A binder for this site on a metal-binding protein from the FCB group faces a mixed chemical problem: it must cover nonpolar side chains, satisfy the exposed backbone of glycine-containing loops and accommodate nearby charges. The binder here is an antibody Fv. All structures and binding effects are computed predictions, not experimental measurements.

Target sequence: MTDGQRGRHRSSDKEGKRTIARLMSIPGVTAVVIGRSYGGKSLGRNRAVGDFKLQAKVRGGLKGVLQTSKGIQEIFIQVGEGAEEVARAIRDKF

Starting Fv: VH: QLQLQESGPGLVKPSETLTLTCTVSGGSVSAKYSEWVWIRQPPGKGLEWIGHITRSGSATYNPSLKSRVTVSVDTSKNQFSLKLNSVAATDTALYYCARLSFTADIHGMDIWGQGTLVTVSS VL: QSALTQPASVSGSPGQSITISCTGTSSDVEGYNFVSWYQQHPGKAPELMIYKVSERPSGVSDRFSGSKSGNTASLTISGLQAEDEADYYCSSLTWDRQLVFGGGTKLTVL

Structure prediction before any mutation:
């Protein structure tokens, strides 16, 4: 459910919150942590607020980037086991 | 339906090693998206996480207990276990095992054993 | 000791709503989307009441709800009943995979 009529306060606006909830629903994801924000940046052409792109494996999980209304936001995804399987599931859905 | 049952001694002498076993029935310790947890509760006190372990044997421990604790999994017996070395009176507690789930439907400790009381006394 | 702070006790009368708070350091609650709540009746094992801040397992009454604002998570019980008298614990999993419990809150129904 959205937090109202706006979809664009921050990465945590409706679209960003929806994306985080979708990440959390992937089996094997144990936590999602919000990282740094970078103003004025974009994931690329034809990207909407809430779009997500997986970037890399990191210690303890995976790192990706969330498109926000003001730029981009790093997202860290904690995984207990099976990081490659979780990464594939993420790439298939996003 | 998955069930968990703790087993082990109810009385342990100071300085000895406490060993507890949790038997899993109606499911497998090797199940995906499940981790296996030990928690304790001293009489009249709150819950204290001891440690937890993945199906592949990767364990994480409470830093305050880390030097004395080992958690292990035995897939052939469908069990996981706790060893706590050099026990003292302050280790007297109700000990629980639990399943920690990370599925699409549940995140949390959704199945608990009934607990087993361990008293450390001469 | 716990990194999640809960009040030691709360009380309410039947039919009222009460809220139990769970406050962590800025990185424990605010940066994580996972907080779970457990109910423990005397002599019984804890039961999962809320996970992922606000989701209810099947079989848990919709009188129980959860929320988060900043580094504080809240459990709200509406339509308070005698059976709700119990201890309540919040819990979270850190990035280093440590499973943290709050100190617990005793709910008394008057």

Numbering is sequential along each chain, not by an antibody scheme. Each candidate is compared with the reference, the best design so far, initially the starting Fv.

The first candidate, heavy-chain Y33->A / light-chain N33->D, has a strongly negative predicted effect. In CDR-H1, the tyrosine rests against target P27 and G28 and hydrogen-bonds to E85; the CDR-L1 asparagine only grazes target I20 and V32. Losing the ring is a plausible cost, but the candidate has no reliable pose to confirm it.

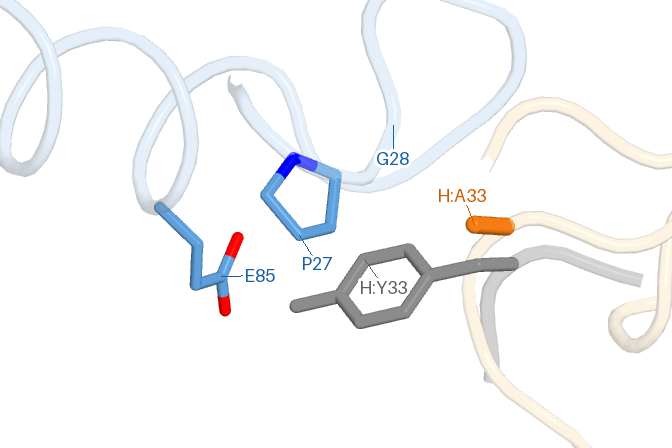
Heavy-chain Y33->A beside target P27, G28 and E85, with the old side chain gray, the new one orange and target residues blue. Here and below, any dashes link polar atoms that lie close in one sampled model; the text goes by what most predictions agree on, which may be fewer bonds.

For heavy-chain T54->H / light-chain R97->G, the predicted effect is also strongly negative. T54 in CDR-H2 hydrogen-bonds to target E81, and R97 in CDR-L3 to target T30. Histidine is bulkier than threonine, while glycine removes the donor and may loosen its loop. The new contacts are uncertain.

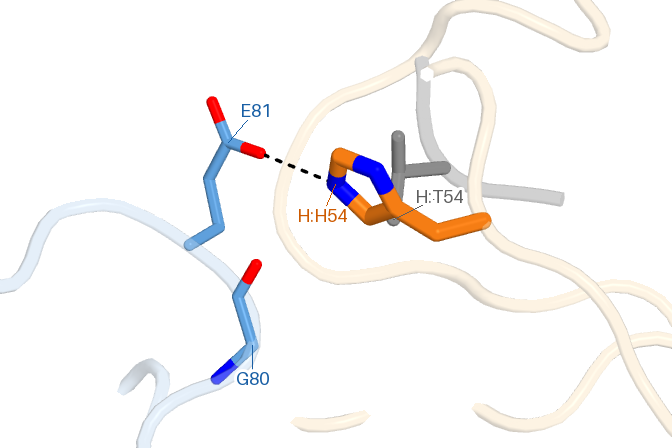
Heavy-chain T54->H near target G80 and E81.

Heavy-chain S56->F / light-chain G31->E gives a large negative predicted effect. Phenylalanine cannot reproduce the CDR-H2 serine's hydrogen bond to target E81, and glutamate adds charge where the CDR-L1 glycine skirts nonpolar target V32, V33 and I34. Either could explain why no dependable pose emerges.

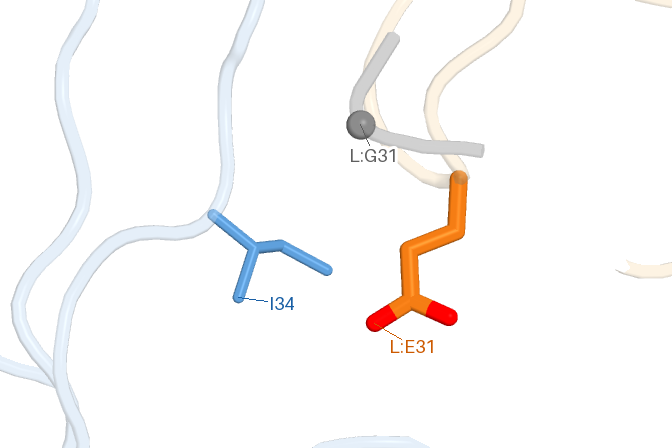
Light-chain G31->E, overlaid on the reference pose, beside target I34.

With light-chain K52->Y / R97->T, the predicted effect is sharply negative. K52 in CDR-L2 lies against target M24, where a rigid ring may fit less easily, and threonine may be too short to keep arginine's bond to target T30. The complex is too uncertain to test either idea.

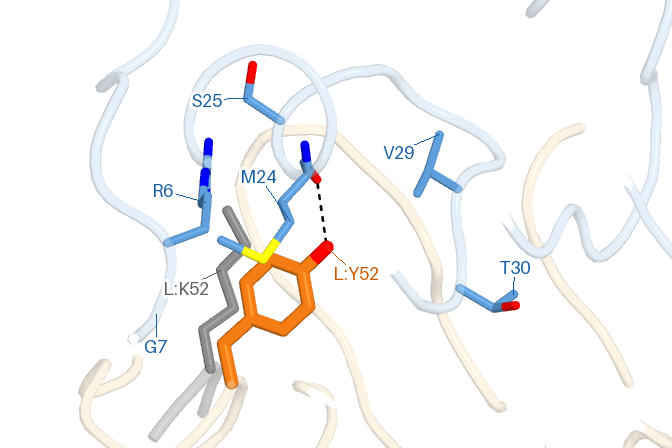
Light-chain K52->Y among target residues including M24, S25, V29 and T30.

Heavy-chain H107->Y / light-chain F34->L likewise has a strongly negative predicted effect. H107 in CDR-H3 hydrogen-bonds to the target backbone at M24 and V29, while F34 in CDR-L1 covers target M24, T30 and A31. Enlarging one and shrinking the other may disrupt this shared patch, though the Fv cannot be reliably placed.

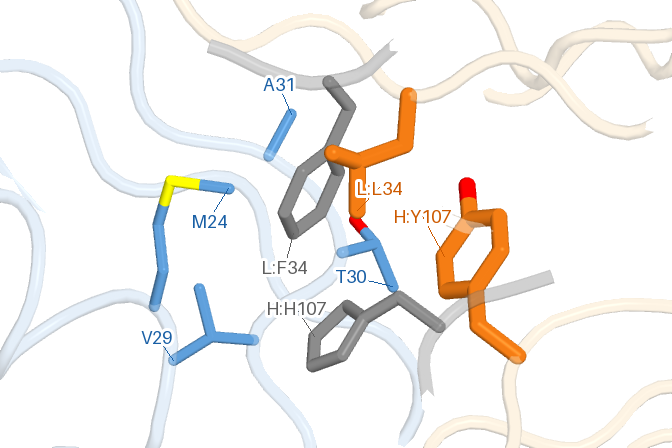
Heavy-chain H107->Y and light-chain F34->L around target M24, V29, T30 and A31.

The predicted effect of heavy-chain Y33->F / light-chain R97->G is negative. Phenylalanine retains a ring for target P27 and G28, but the groups that bond to target E85 and T30 both disappear. No trustworthy pose shows which loss matters.

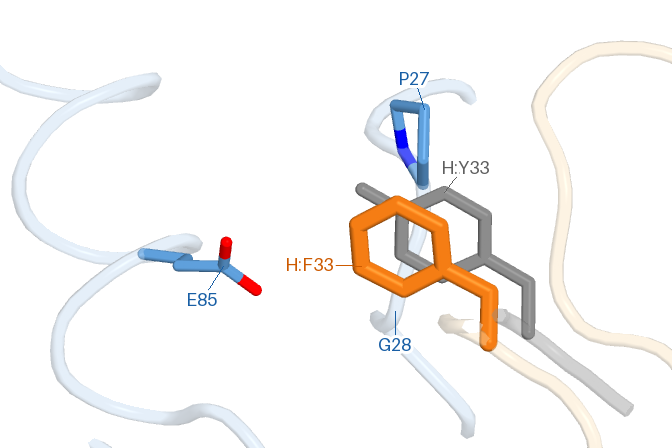
Heavy-chain Y33->F beside target P27, G28 and E85.

Heavy-chain T54->Y / F102->M yields a negative predicted effect. Y54 still touches target E81, but neither it nor heavy-chain S56 now hydrogen-bonds there. In CDR-H3, M102 preserves the backbone bond to target G28 and packing against T30, and also reaches G80. New links from heavy-chain R55 to target E85 and from light-chain R97 to the target G80 backbone apparently do not compensate.

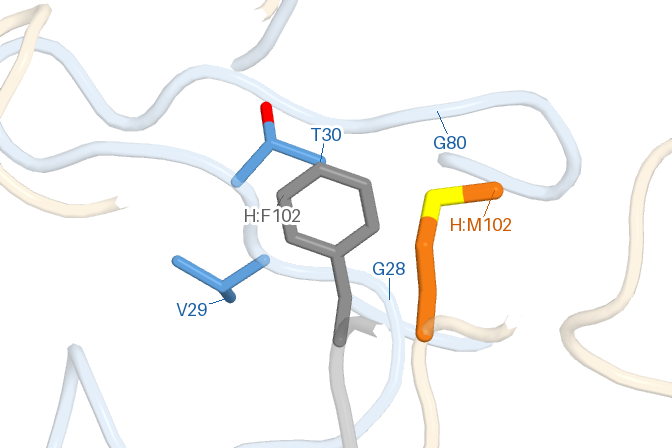
Heavy-chain F102->M with target G28, V29, T30 and G80.

For heavy-chain Y33->F / light-chain G31->F, the predicted effect is roughly neutral, and the reference stays. F33 still covers target P27 and G28 but loses the E85 bond; F31 packs against target V33 and I34, and the pose shifts. The hydroxyl may be dispensable, or the added packing may offset its loss.

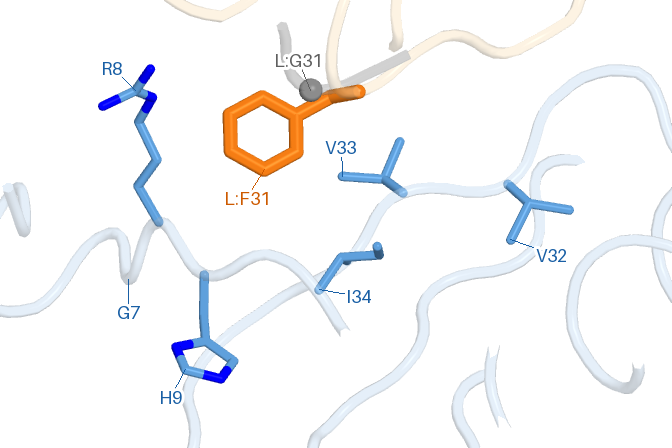
Light-chain G31->F among target residues including V32, V33 and I34.

Heavy-chain F102->H / light-chain G31->H is also predicted to be about neutral, and is not adopted. H102 keeps the backbone bond to target G28 and lies against G28 and T30, while H31 makes fuller contact with target V33 than glycine does. Another flat ring may therefore substitute for heavy-chain F102.

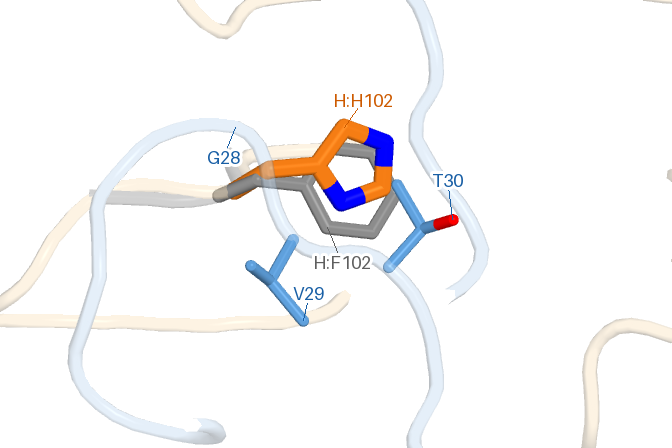
Heavy-chain F102->H with target G28, V29 and T30.

A strongly negative predicted effect follows heavy-chain S56->K / light-chain R97->L. Lysine complements the charge of target E81 but may be too long to replace serine's hydrogen bond, and leucine's side chain cannot bond to target T30. The resulting pose is unresolved.

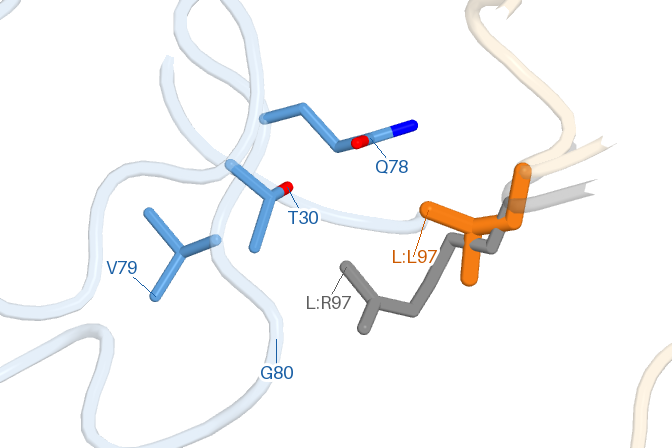
Light-chain R97->L near target T30, Q78, V79 and G80.

With heavy-chain E35->Y / light-chain E55->N, the predicted effect is positive, and this candidate becomes the reference. The edited residues' contacts explain little: position 35 in CDR-H1 only brushes target G80 before and after, and position 55 in CDR-L2 has no stable target contact. Elsewhere, target E81 trades its bonds with heavy-chain T54 and S56 for packing and a backbone hydrogen bond from heavy-chain Y33, while heavy-chain F102 reaches target G80. Removing negative charge near an acidic target loop may help, but neither edit is tested alone.

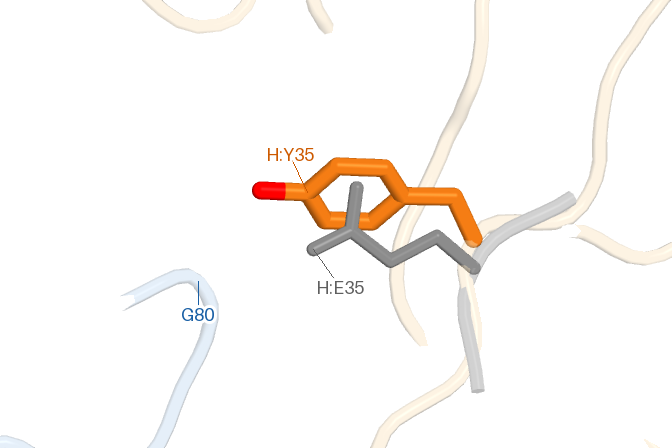
Heavy-chain E35->Y beside target G80.

Heavy-chain F102->G / light-chain R97->Y has a large negative predicted effect. In the new reference, F102 spans target G28, T30, G80 and E81, and R97 bonds to the target backbone at G60 and V79. Glycine removes that packing surface, and tyrosine probably cannot match arginine's spread of donors. No credible pose results.

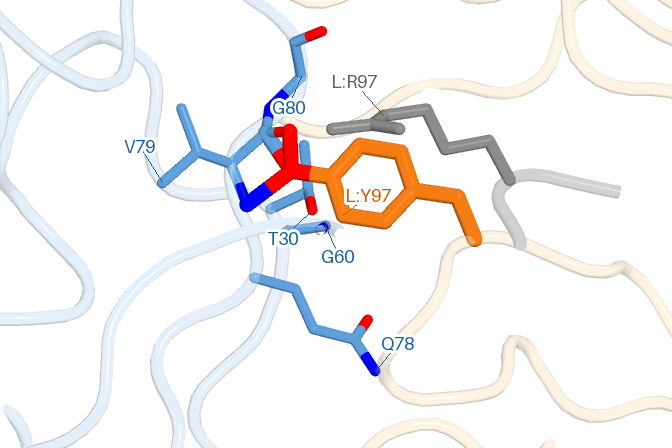
Light-chain R97->Y near target T30, G60, Q78, V79 and G80.

The predicted effect of heavy-chain R55->T / light-chain K52->N is positive, and both edits join the reference. Locally, contact decreases: T55 in CDR-H2 gives up arginine's salt bridge to target E81, and N52 only grazes target M24, where lysine packs. However, heavy-chain H107 now packs against M24 and bonds to its backbone, and light-chain G31 forms a backbone-to-backbone bond with target I34. The shorter, neutral side chains may let neighboring loops settle closer.

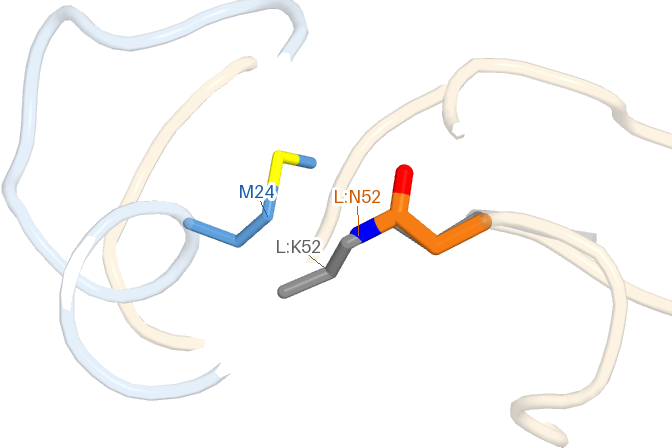
Light-chain K52->N beside target M24.

For heavy-chain F102->S / light-chain Y32->R, the predicted effect is strongly negative. Serine is too small to replace the ring across target G28, T30, G80 and E81, and arginine introduces charge where Y32 in CDR-L1 covers target A31 and V33. Lost nonpolar packing is a likely cause, although the new pose is unreliable.

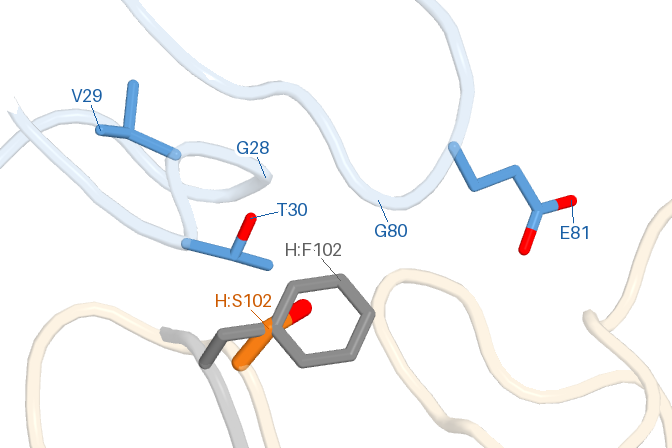
Heavy-chain F102->S with target G28, V29, T30, G80 and E81.

Heavy-chain Y33->P / light-chain R97->L produces a sharply negative predicted effect. Proline removes the ring lying against target P27, G28 and E81 and may disturb the backbone bond to E81. Leucine lacks arginine's donors for target G60 and V79. Again, the new contacts cannot be established.

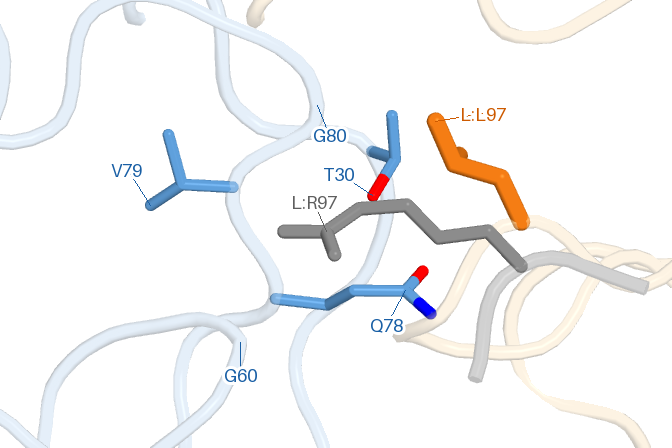
Light-chain R97->L, overlaid on the reference pose, near target T30, G60, Q78, V79 and G80.

The best design overall carries heavy-chain E35->Y / R55->T and light-chain K52->N / E55->N. It is predicted to be far better than the starting Fv, with moderate confidence in its interface.

Final Fv: VH: QLQLQESGPGLVKPSETLTLTCTVSGGSVSAKYSYWVWIRQPPGKGLEWIGHITTSGSATYNPSLKSRVTVSVDTSKNQFSLKLNSVAATDTALYYCARLSFTADIHGMDIWGQGTLVTVSS VL: QSALTQPASVSGSPGQSITISCTGTSSDVEGYNFVSWYQQHPGKAPELMIYNVSNRPSGVSDRFSGSKSGNTASLTISGLQAEDEADYYCSSLTWDRQLVFGGGTKLTVL

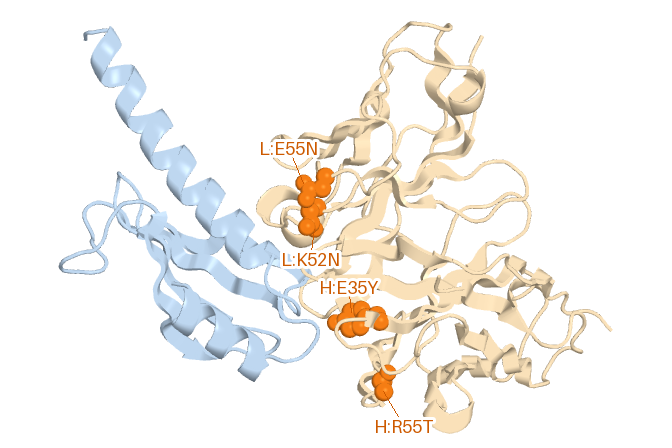
The whole final complex, with the target pale blue, the binder pale orange and side chains that differ from the start as orange spheres.

The predictions favor aromatic packing combined with hydrogen bonds to the target backbone. On the heavy chain, this means a ring at 33 over target P27, G28 and E81, a ring at 102 over G28, T30 and G80, and a compact hydrogen-bonding residue, H107, at M24 and V29. Heavy-chain Y35 also bonds to the target G80 backbone in the final model. On the light chain, Y32 and F34 cover the target strand from T30 to V33, and R97 supplies a long donor for the backbone of G60 and V79. Light-chain W95, which packs broadly around target F76 to Q78, and D96, which pairs with target R59, remain untested.

The predictions also favor neutral residues at heavy-chain 35 and 55 and light-chain 52 and 55, in the combinations adopted, even at the price of a salt bridge. They disfavor candidates that strip away the contacting rings or replace light-chain R97. Because every edit comes paired with another, each preference for a single position remains an inference.